# Redesigning a Minibinder Against a Phage Head Closure Protein

The target is a phage head closure protein from Peribacillus, possibly one domain of it. Proteins of this family help seal the DNA-filled phage head and connect it to the tail. A structure prediction model supplies every structure and every binding outcome here; nothing is measured in an assay.

Target sequence: MNEFPHIVTIEKEGNIPDGVGGEYLGWLTFKEASDALVIPTTEGHKVFMEYDEEINSTMRVIHGEKKLRINDVIDQGGQNEILLVLCEK

The site is mostly strands with loops at the edges. Its greasy part is L37, I39, F48, I82 and L84. Charged residues surround it: D35, K46, E50 and E81, with E3 in the chain-start segment M1 to P5. H6, Q76 and Q79 add polar groups.

The binder is an 88-residue helical minibinder.

Starting binder sequence: SEEEEVDEEEEEFIKDLIKKIVEYAAETQGEDKEEVEKALYAASGNPTFRKLLIEIAKLLKKDATEDIDEDDIASFLIRKLRRILEKQ

In the starting model, binder helix 3 sets L52, E55, I56 and L59 against target F48. Helix 4 brings I73 and F76 to L37, D72 to H6, and R79 and K80 to D35. The loop between these helices meets P40, T41 and T42.

Each question below compares a mutant with the parent, meaning the best design so far. Try answering before reading on.

## I56L

Does I56L impair binding of this binder to the target?

Prediction: No, it improves binding, and the mutant becomes the parent. Residue 56 sits on helix 3 against target L37 and F48, and leucine keeps both contacts. The replacement swaps one greasy side chain for another of equal size, so the match to this patch is preserved. Nearby, binder T48 gains hydrogen bonds to Q79 and to the backbone of Q76, while some helix 4 contacts disappear. The contacts do not clearly explain the gain.

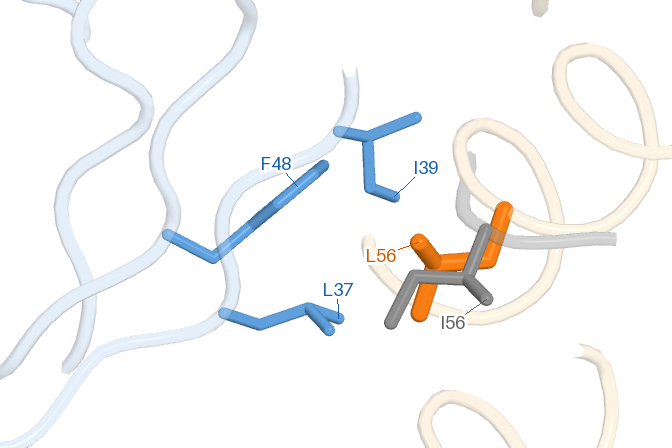
I56L beside target residues L37, I39 and F48, with the old side chain in gray, the new one in orange and the target in blue. Each close-up shows one of several predicted models, with close polar atoms joined by dashes; the description keeps to bonds found in a majority of the models.

## L52F and D63N

Would L52F together with D63N strengthen how the binder grips the target?

Prediction: No, it weakens the grip severely, and the parent stays. In the parent, L52 on helix 3 lies against target F48, Q76 and I82, while D63, in the loop, only grazes T41 and T42. The model cannot place the mutant reliably, so its new contacts cannot be read. Phenylalanine is bulkier than leucine and may not fit here, but D63N changes at the same time and the blame cannot be divided.

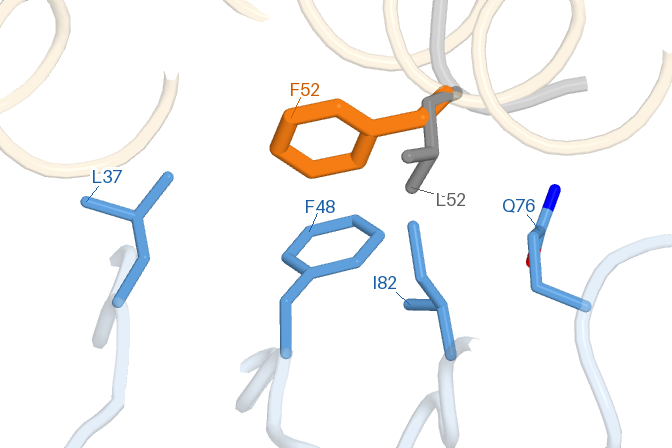
L52F with target residues L37, F48, Q76 and I82.

## Y24W and D72Q

Could you give me your best estimate of whether Y24W plus D72Q strengthens, weakens or preserves binding to the target?

Prediction: Strengthens, by this estimate, and the mutant is carried forward. Position 24, on helix 1, has no steady target contact before or after. On helix 4, D72 touches P5 and hydrogen-bonds to H6; Q72 keeps P5 but loses the bond. Meanwhile binder R79 and K80 gain salt bridges with target D35. A neutral side chain at 72 may suit this charged neighborhood better, though the two replacements are not tested apart.

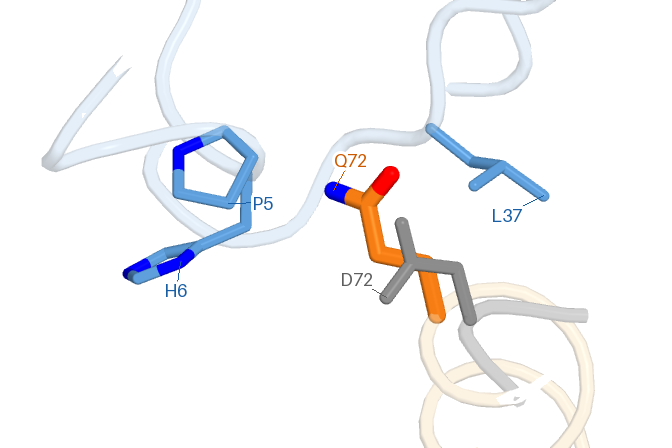
D72Q with target residues P5, H6 and L37.

## N46D and S75R

Is the N46D and S75R pair expected to be affinity-enhancing or affinity-reducing?

Prediction: Expected to be enhancing, and this mutant is the next parent. N46, in the loop before helix 3, makes only slight contact with target Q79, whereas D46 hydrogen-bonds to it. The cost is a negative charge close to E81, which is also negative. R75, on helix 4, has no steady contact, like the serine it replaces. Q72 now hydrogen-bonds to H6 and reaches L37. The new bond at 46 may help, but the pair shares the credit.

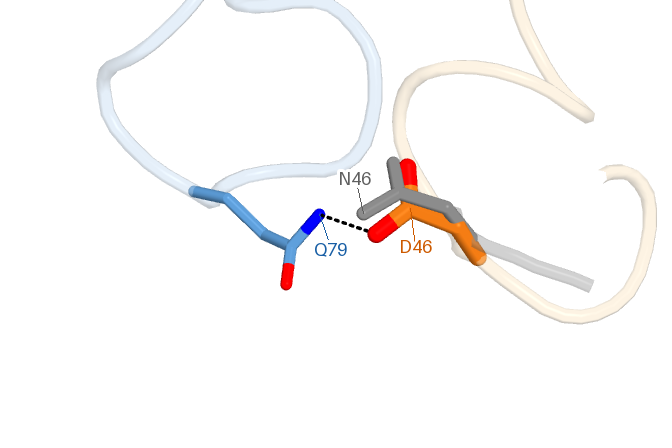
N46D with target residue Q79.

## L52I

Could you please describe how the L52I variant fares against the target compared with the parent?

Prediction: It fares about equally, so the parent stays. L52 lies against target F48; I52 keeps that contact and adds Q76 and I82, while binder I68 loses I39. Isoleucine is as greasy as leucine and the same size, which probably explains why so little changes.

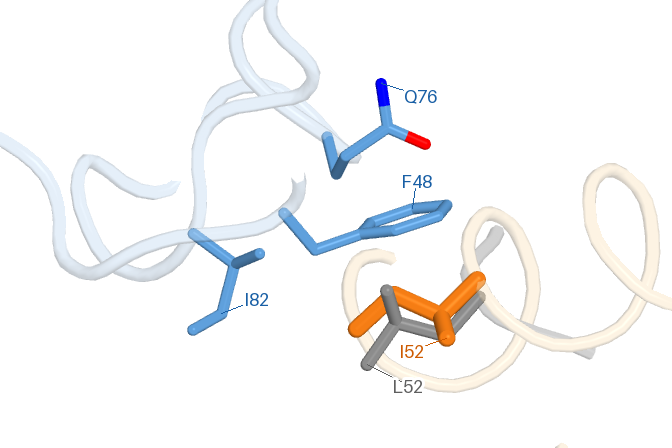
L52I with target residues F48, Q76 and I82.

## L59Y and R79S

Does L59Y combined with R79S impair binding of this binder to the target?

Prediction: Yes, binding is badly impaired, and the parent stays. L59, on helix 3, covers target I39 and K46; Y59 holds I39 but trades K46 for T41. On helix 4, R79 touches M1 and E3 and bonds to the backbone of N2, whereas S79 retains only E3. The hydrogen bonds from T48 to E81 and from Q72 to H6 also vanish. Tyrosine's extra bulk may be poorly accommodated, but this pair does not isolate it.

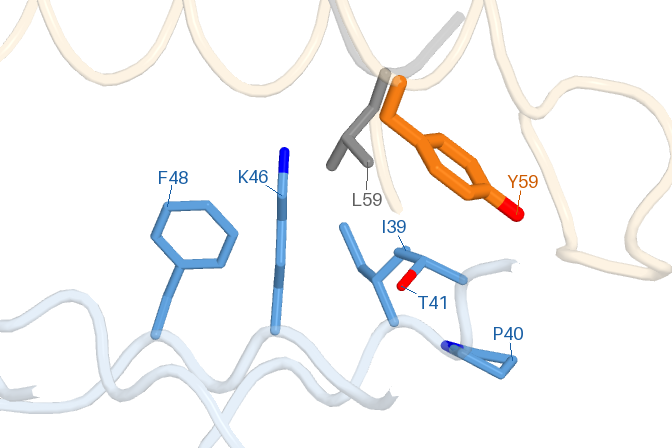
L59Y with target residues I39, P40, T41, K46 and F48.

## T48P and K51N

Would T48P with K51N strengthen how the binder grips the target?

Prediction: No, it weakens the grip by a wide margin, and the parent stays. T48, on helix 3, hydrogen-bonds to target Q79, E81 and the backbone of Q76, and touches I82. P48 merely rests against Q79 and E81. N51 keeps the contact with Q76 that K51 has. The likely reason is that proline's side chain cannot form hydrogen bonds, though K51N may contribute.

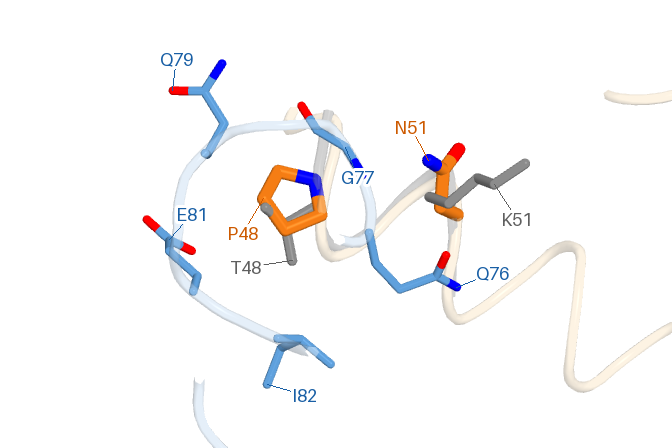
T48P and K51N with target residues Q76, G77, Q79, E81 and I82.

## Q72E and F76L

Could you give me your best estimate of whether Q72E plus F76L strengthens, weakens or preserves binding to the target?

Prediction: Weakens, by this estimate, and heavily; the parent stays. On helix 4, Q72 touches target P5 and L37 and hydrogen-bonds to H6, while F76 covers E3, F4 and L37. The mutant has no dependable placement, so neither new side chain can be judged by its contacts. Leucine lacks the aromatic ring of phenylalanine and may fill this spot less well; Q72E, which adds a negative charge, could matter equally.

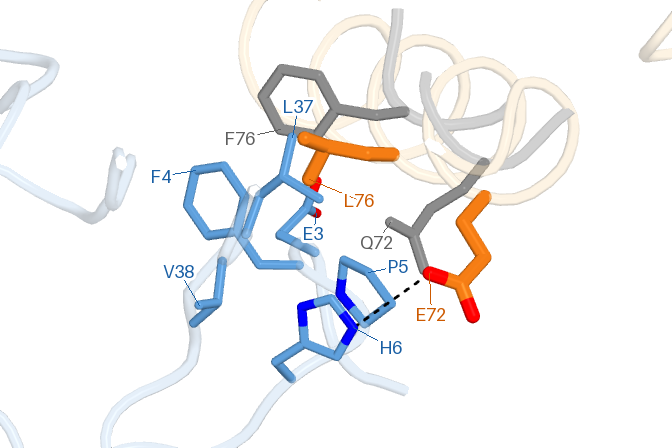
Q72E and F76L with target residues E3, F4, P5, H6, L37 and V38.

## K80W and R83V

Is K80W with R83V expected to be affinity-enhancing or affinity-reducing?

Prediction: Expected to be strongly reducing, so the parent stays. Both positions are on helix 4, and in the parent both K80 and R83 form salt bridges with target E3. W80 instead meets F48 and I82 and hydrogen-bonds to Q76, while V83 touches Q76, Q79, E81 and I82. The binder settles in a different pose. Losing two positive charges beside an acidic residue is a plausible cause, although the mutant makes plenty of new contacts.

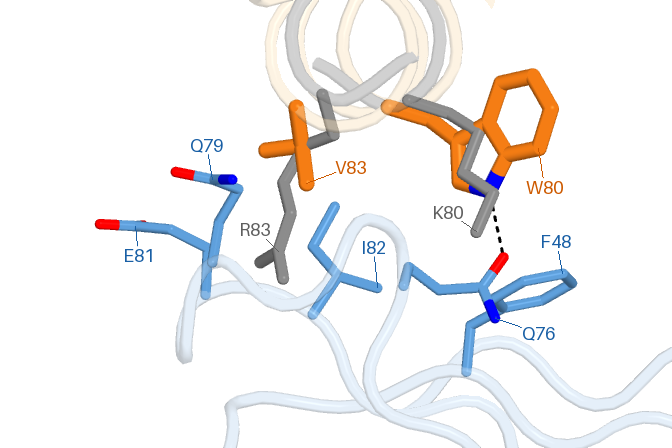
K80W and R83V with target residues F48, Q76, Q79, E81 and I82, the old binder laid onto the new pose.

## D63N, Q72Y, F76R and R79T

Could you please describe how the D63N, Q72Y, F76R and R79T variant fares against the target compared with the parent?

Prediction: It fares far worse, and the parent stays. The parent has D63 near target T41, T42 and K46, Q72 on P5, L37 and H6, F76 on E3, F4 and L37, and R79 on M1, E3 and the backbone of N2. No trustworthy arrangement emerges for the mutant. Arginine puts a charge where F76 meets greasy F4 and L37, a likely mismatch, but four replacements together cannot be untangled.

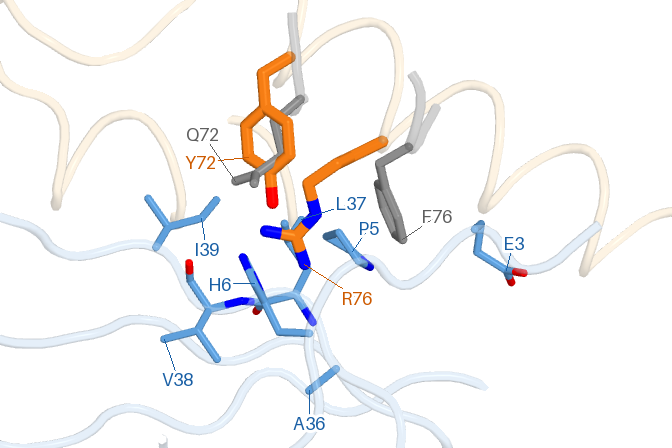
Q72Y and F76R with target residues E3, P5, H6, A36, L37, V38 and I39, the mutant laid onto the earlier design's pose.

## R79S and K80Q

Does R79S together with K80Q impair binding of this binder to the target?

Prediction: No; binding is left roughly intact, and the parent stays. S79 still touches target E3 and N2 and hydrogen-bonds to the backbone of E3, replacing the bond R79 makes to the backbone of N2. Q80 gives up K80's salt bridge with E3 but bonds to N2 and keeps I82. Both new side chains are polar, so hydrogen bonds may make up for the lost charges.

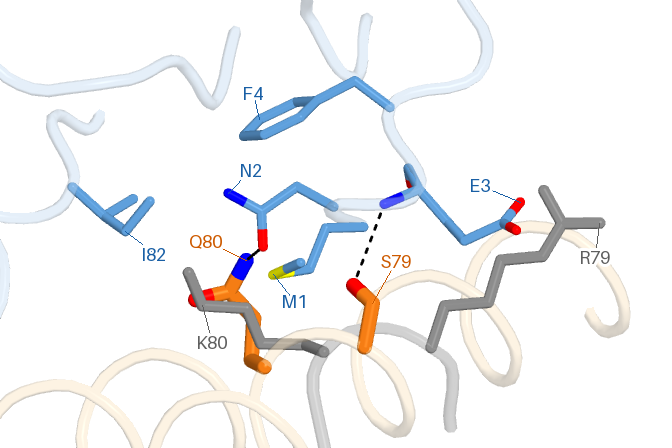
R79S and K80Q with target residues M1, N2, E3, F4 and I82.

## K80L

Would K80L strengthen how the binder grips the target?

Prediction: No, it weakens the grip, and the parent stays. K80 forms a salt bridge with target E3 and rests on I82; L80 has only a marginal contact with E3. Binder R83 picks up salt bridges with E50 and E81, yet the mutant still ranks lower. Leucine can offer neither charge nor hydrogen bond here, which probably accounts for the loss.

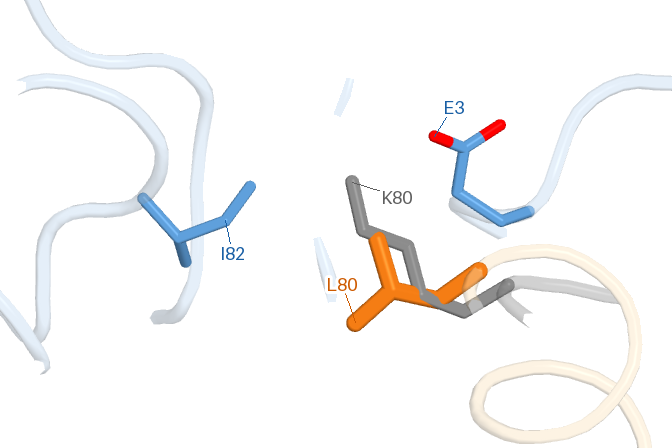
K80L with target residues E3 and I82.

## K87R

Could you give me your best estimate of whether K87R strengthens, weakens or preserves binding to the target?

Prediction: Preserves it, by this estimate, and the parent stays. K87, near the end of helix 4, has no steady contact in the parent, and R87 makes only a faint one with target E81. The positive charge is unchanged, so a small effect is unsurprising.

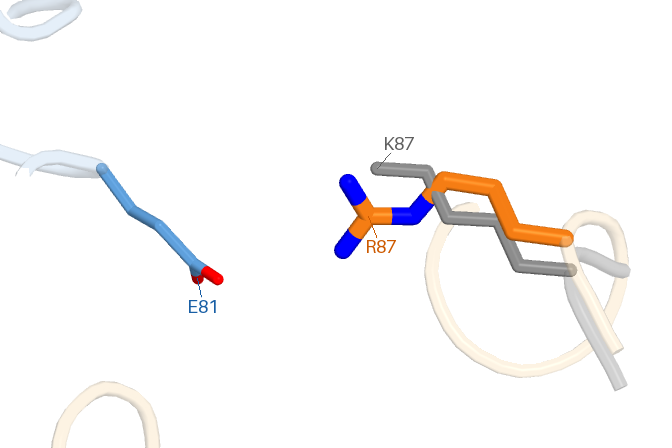
K87R with target residue E81.

## D46K and I73K

Is D46K with I73K expected to be affinity-enhancing or affinity-reducing?

Prediction: Expected to be sharply reducing; the parent stays. D46 hydrogen-bonds to target Q79, and I73, on helix 4, rests on I39. The mutant's pose is too uncertain to show what either lysine does. A charged side chain is a poor partner for greasy I39, which may be the problem, but D46K is not ruled out.

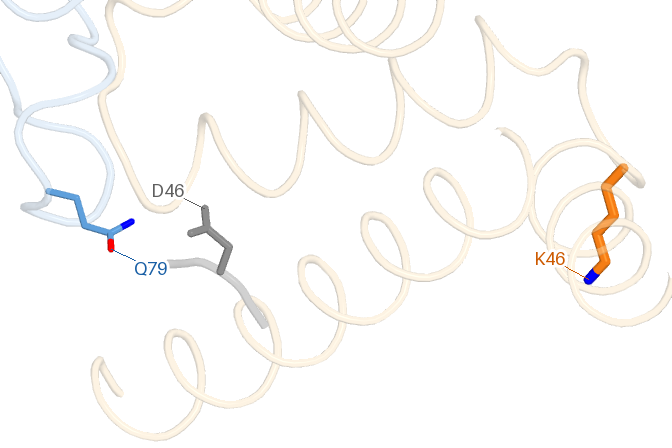
D46K with target residue Q79, the mutant laid onto the earlier design's pose.

## V36T, L52I, D63E and R79V

Could you please describe how the V36T, L52I, D63E and R79V variant fares against the target compared with the parent?

Prediction: It fares better, and the mutant becomes the parent. T36, on helix 2, and E63, in the loop, have no steady target contact. I52 swaps F48 for Q76 and I82. V79 gives up M1 and the bond to the backbone of N2, but touches N2, E3 and F4. Greasy valine beside F4 may help, though the four replacements share the credit; L52I alone changes little.

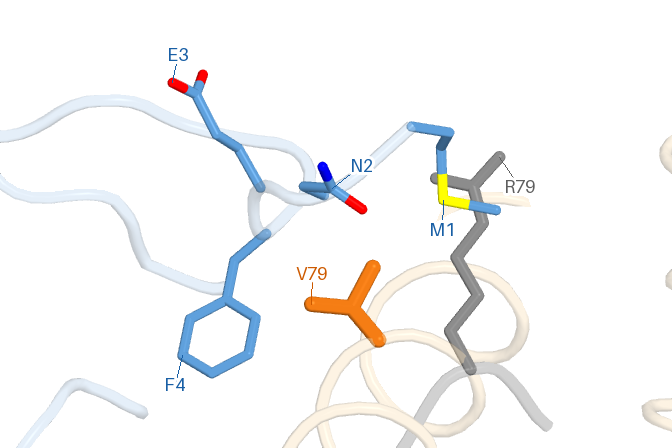
R79V with target residues M1, N2, E3 and F4.

## E55L

Does E55L impair binding of this binder to the target?

Prediction: Yes, binding is drastically impaired, and the parent stays. E55, on helix 3, forms a salt bridge with target K46 and lies against F48 and L84. The model finds no reliable placement for the mutant. As this is a single replacement, the loss belongs to it: leucine cannot pair with K46's positive charge, the likeliest reason.

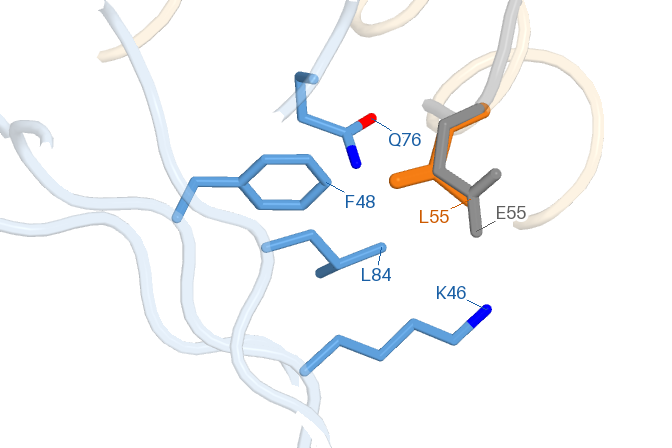
E55L with target residues K46, F48, Q76 and L84, the mutant laid onto the earlier design's pose.

## The best design

The best design is the V36T, L52I, D63E and R79V mutant, which also carries I56L, Y24W, D72Q, N46D and S75R. It is predicted to bind far better than the starting binder, with a confidently modelled interface.

Final binder sequence: SEEEEVDEEEEEFIKDLIKKIVEWAAETQGEDKEETEKALYAASGDPTFRKILIELAKLLKKEATEDIDEDQIARFLIVKLRRILEKQ

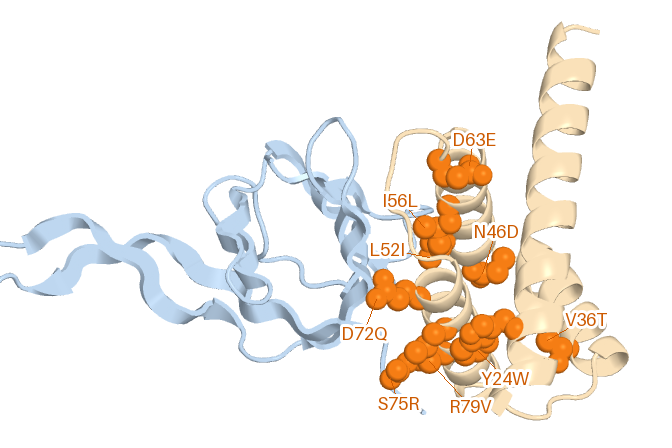
The whole final complex, target in pale blue and binder in pale orange, with side chains that differ from the start shown as orange spheres.

## What this target wants from a binder

The predictions favor a greasy core framed by well-placed polar and charged groups. On helix 3, position 56 suits leucine against L37 and F48, and position 52 accepts leucine or isoleucine; phenylalanine there is doubtful. Leucine at 59 covers I39 and K46, and tyrosine is a risk. E55 is the clearest charged position: keep its negative charge facing K46.

At the start of helix 3, favor threonine at 48 for its hydrogen bonds and be wary of proline. Aspartate at 46 can bond to Q79, despite lying near E81.

On helix 4, glutamine at 72 reaches P5 and H6, isoleucine at 73 meets I39, and phenylalanine at 76 covers F4 and L37. Replacements at these last two positions appear only in mutants that fare far worse, always with company, so caution is wiser than certainty. Position 79 tolerates change: serine is acceptable in one pairing, and valine belongs to the best design. Position 80 favors lysine, with glutamine workable alongside R79S; leucine costs predicted binding. Keeping R83 also looks prudent, since in the final model it pairs with D35 and E50.

Above all, avoid trading a charge that has a partner for a greasy side chain, or putting a charge against the greasy core.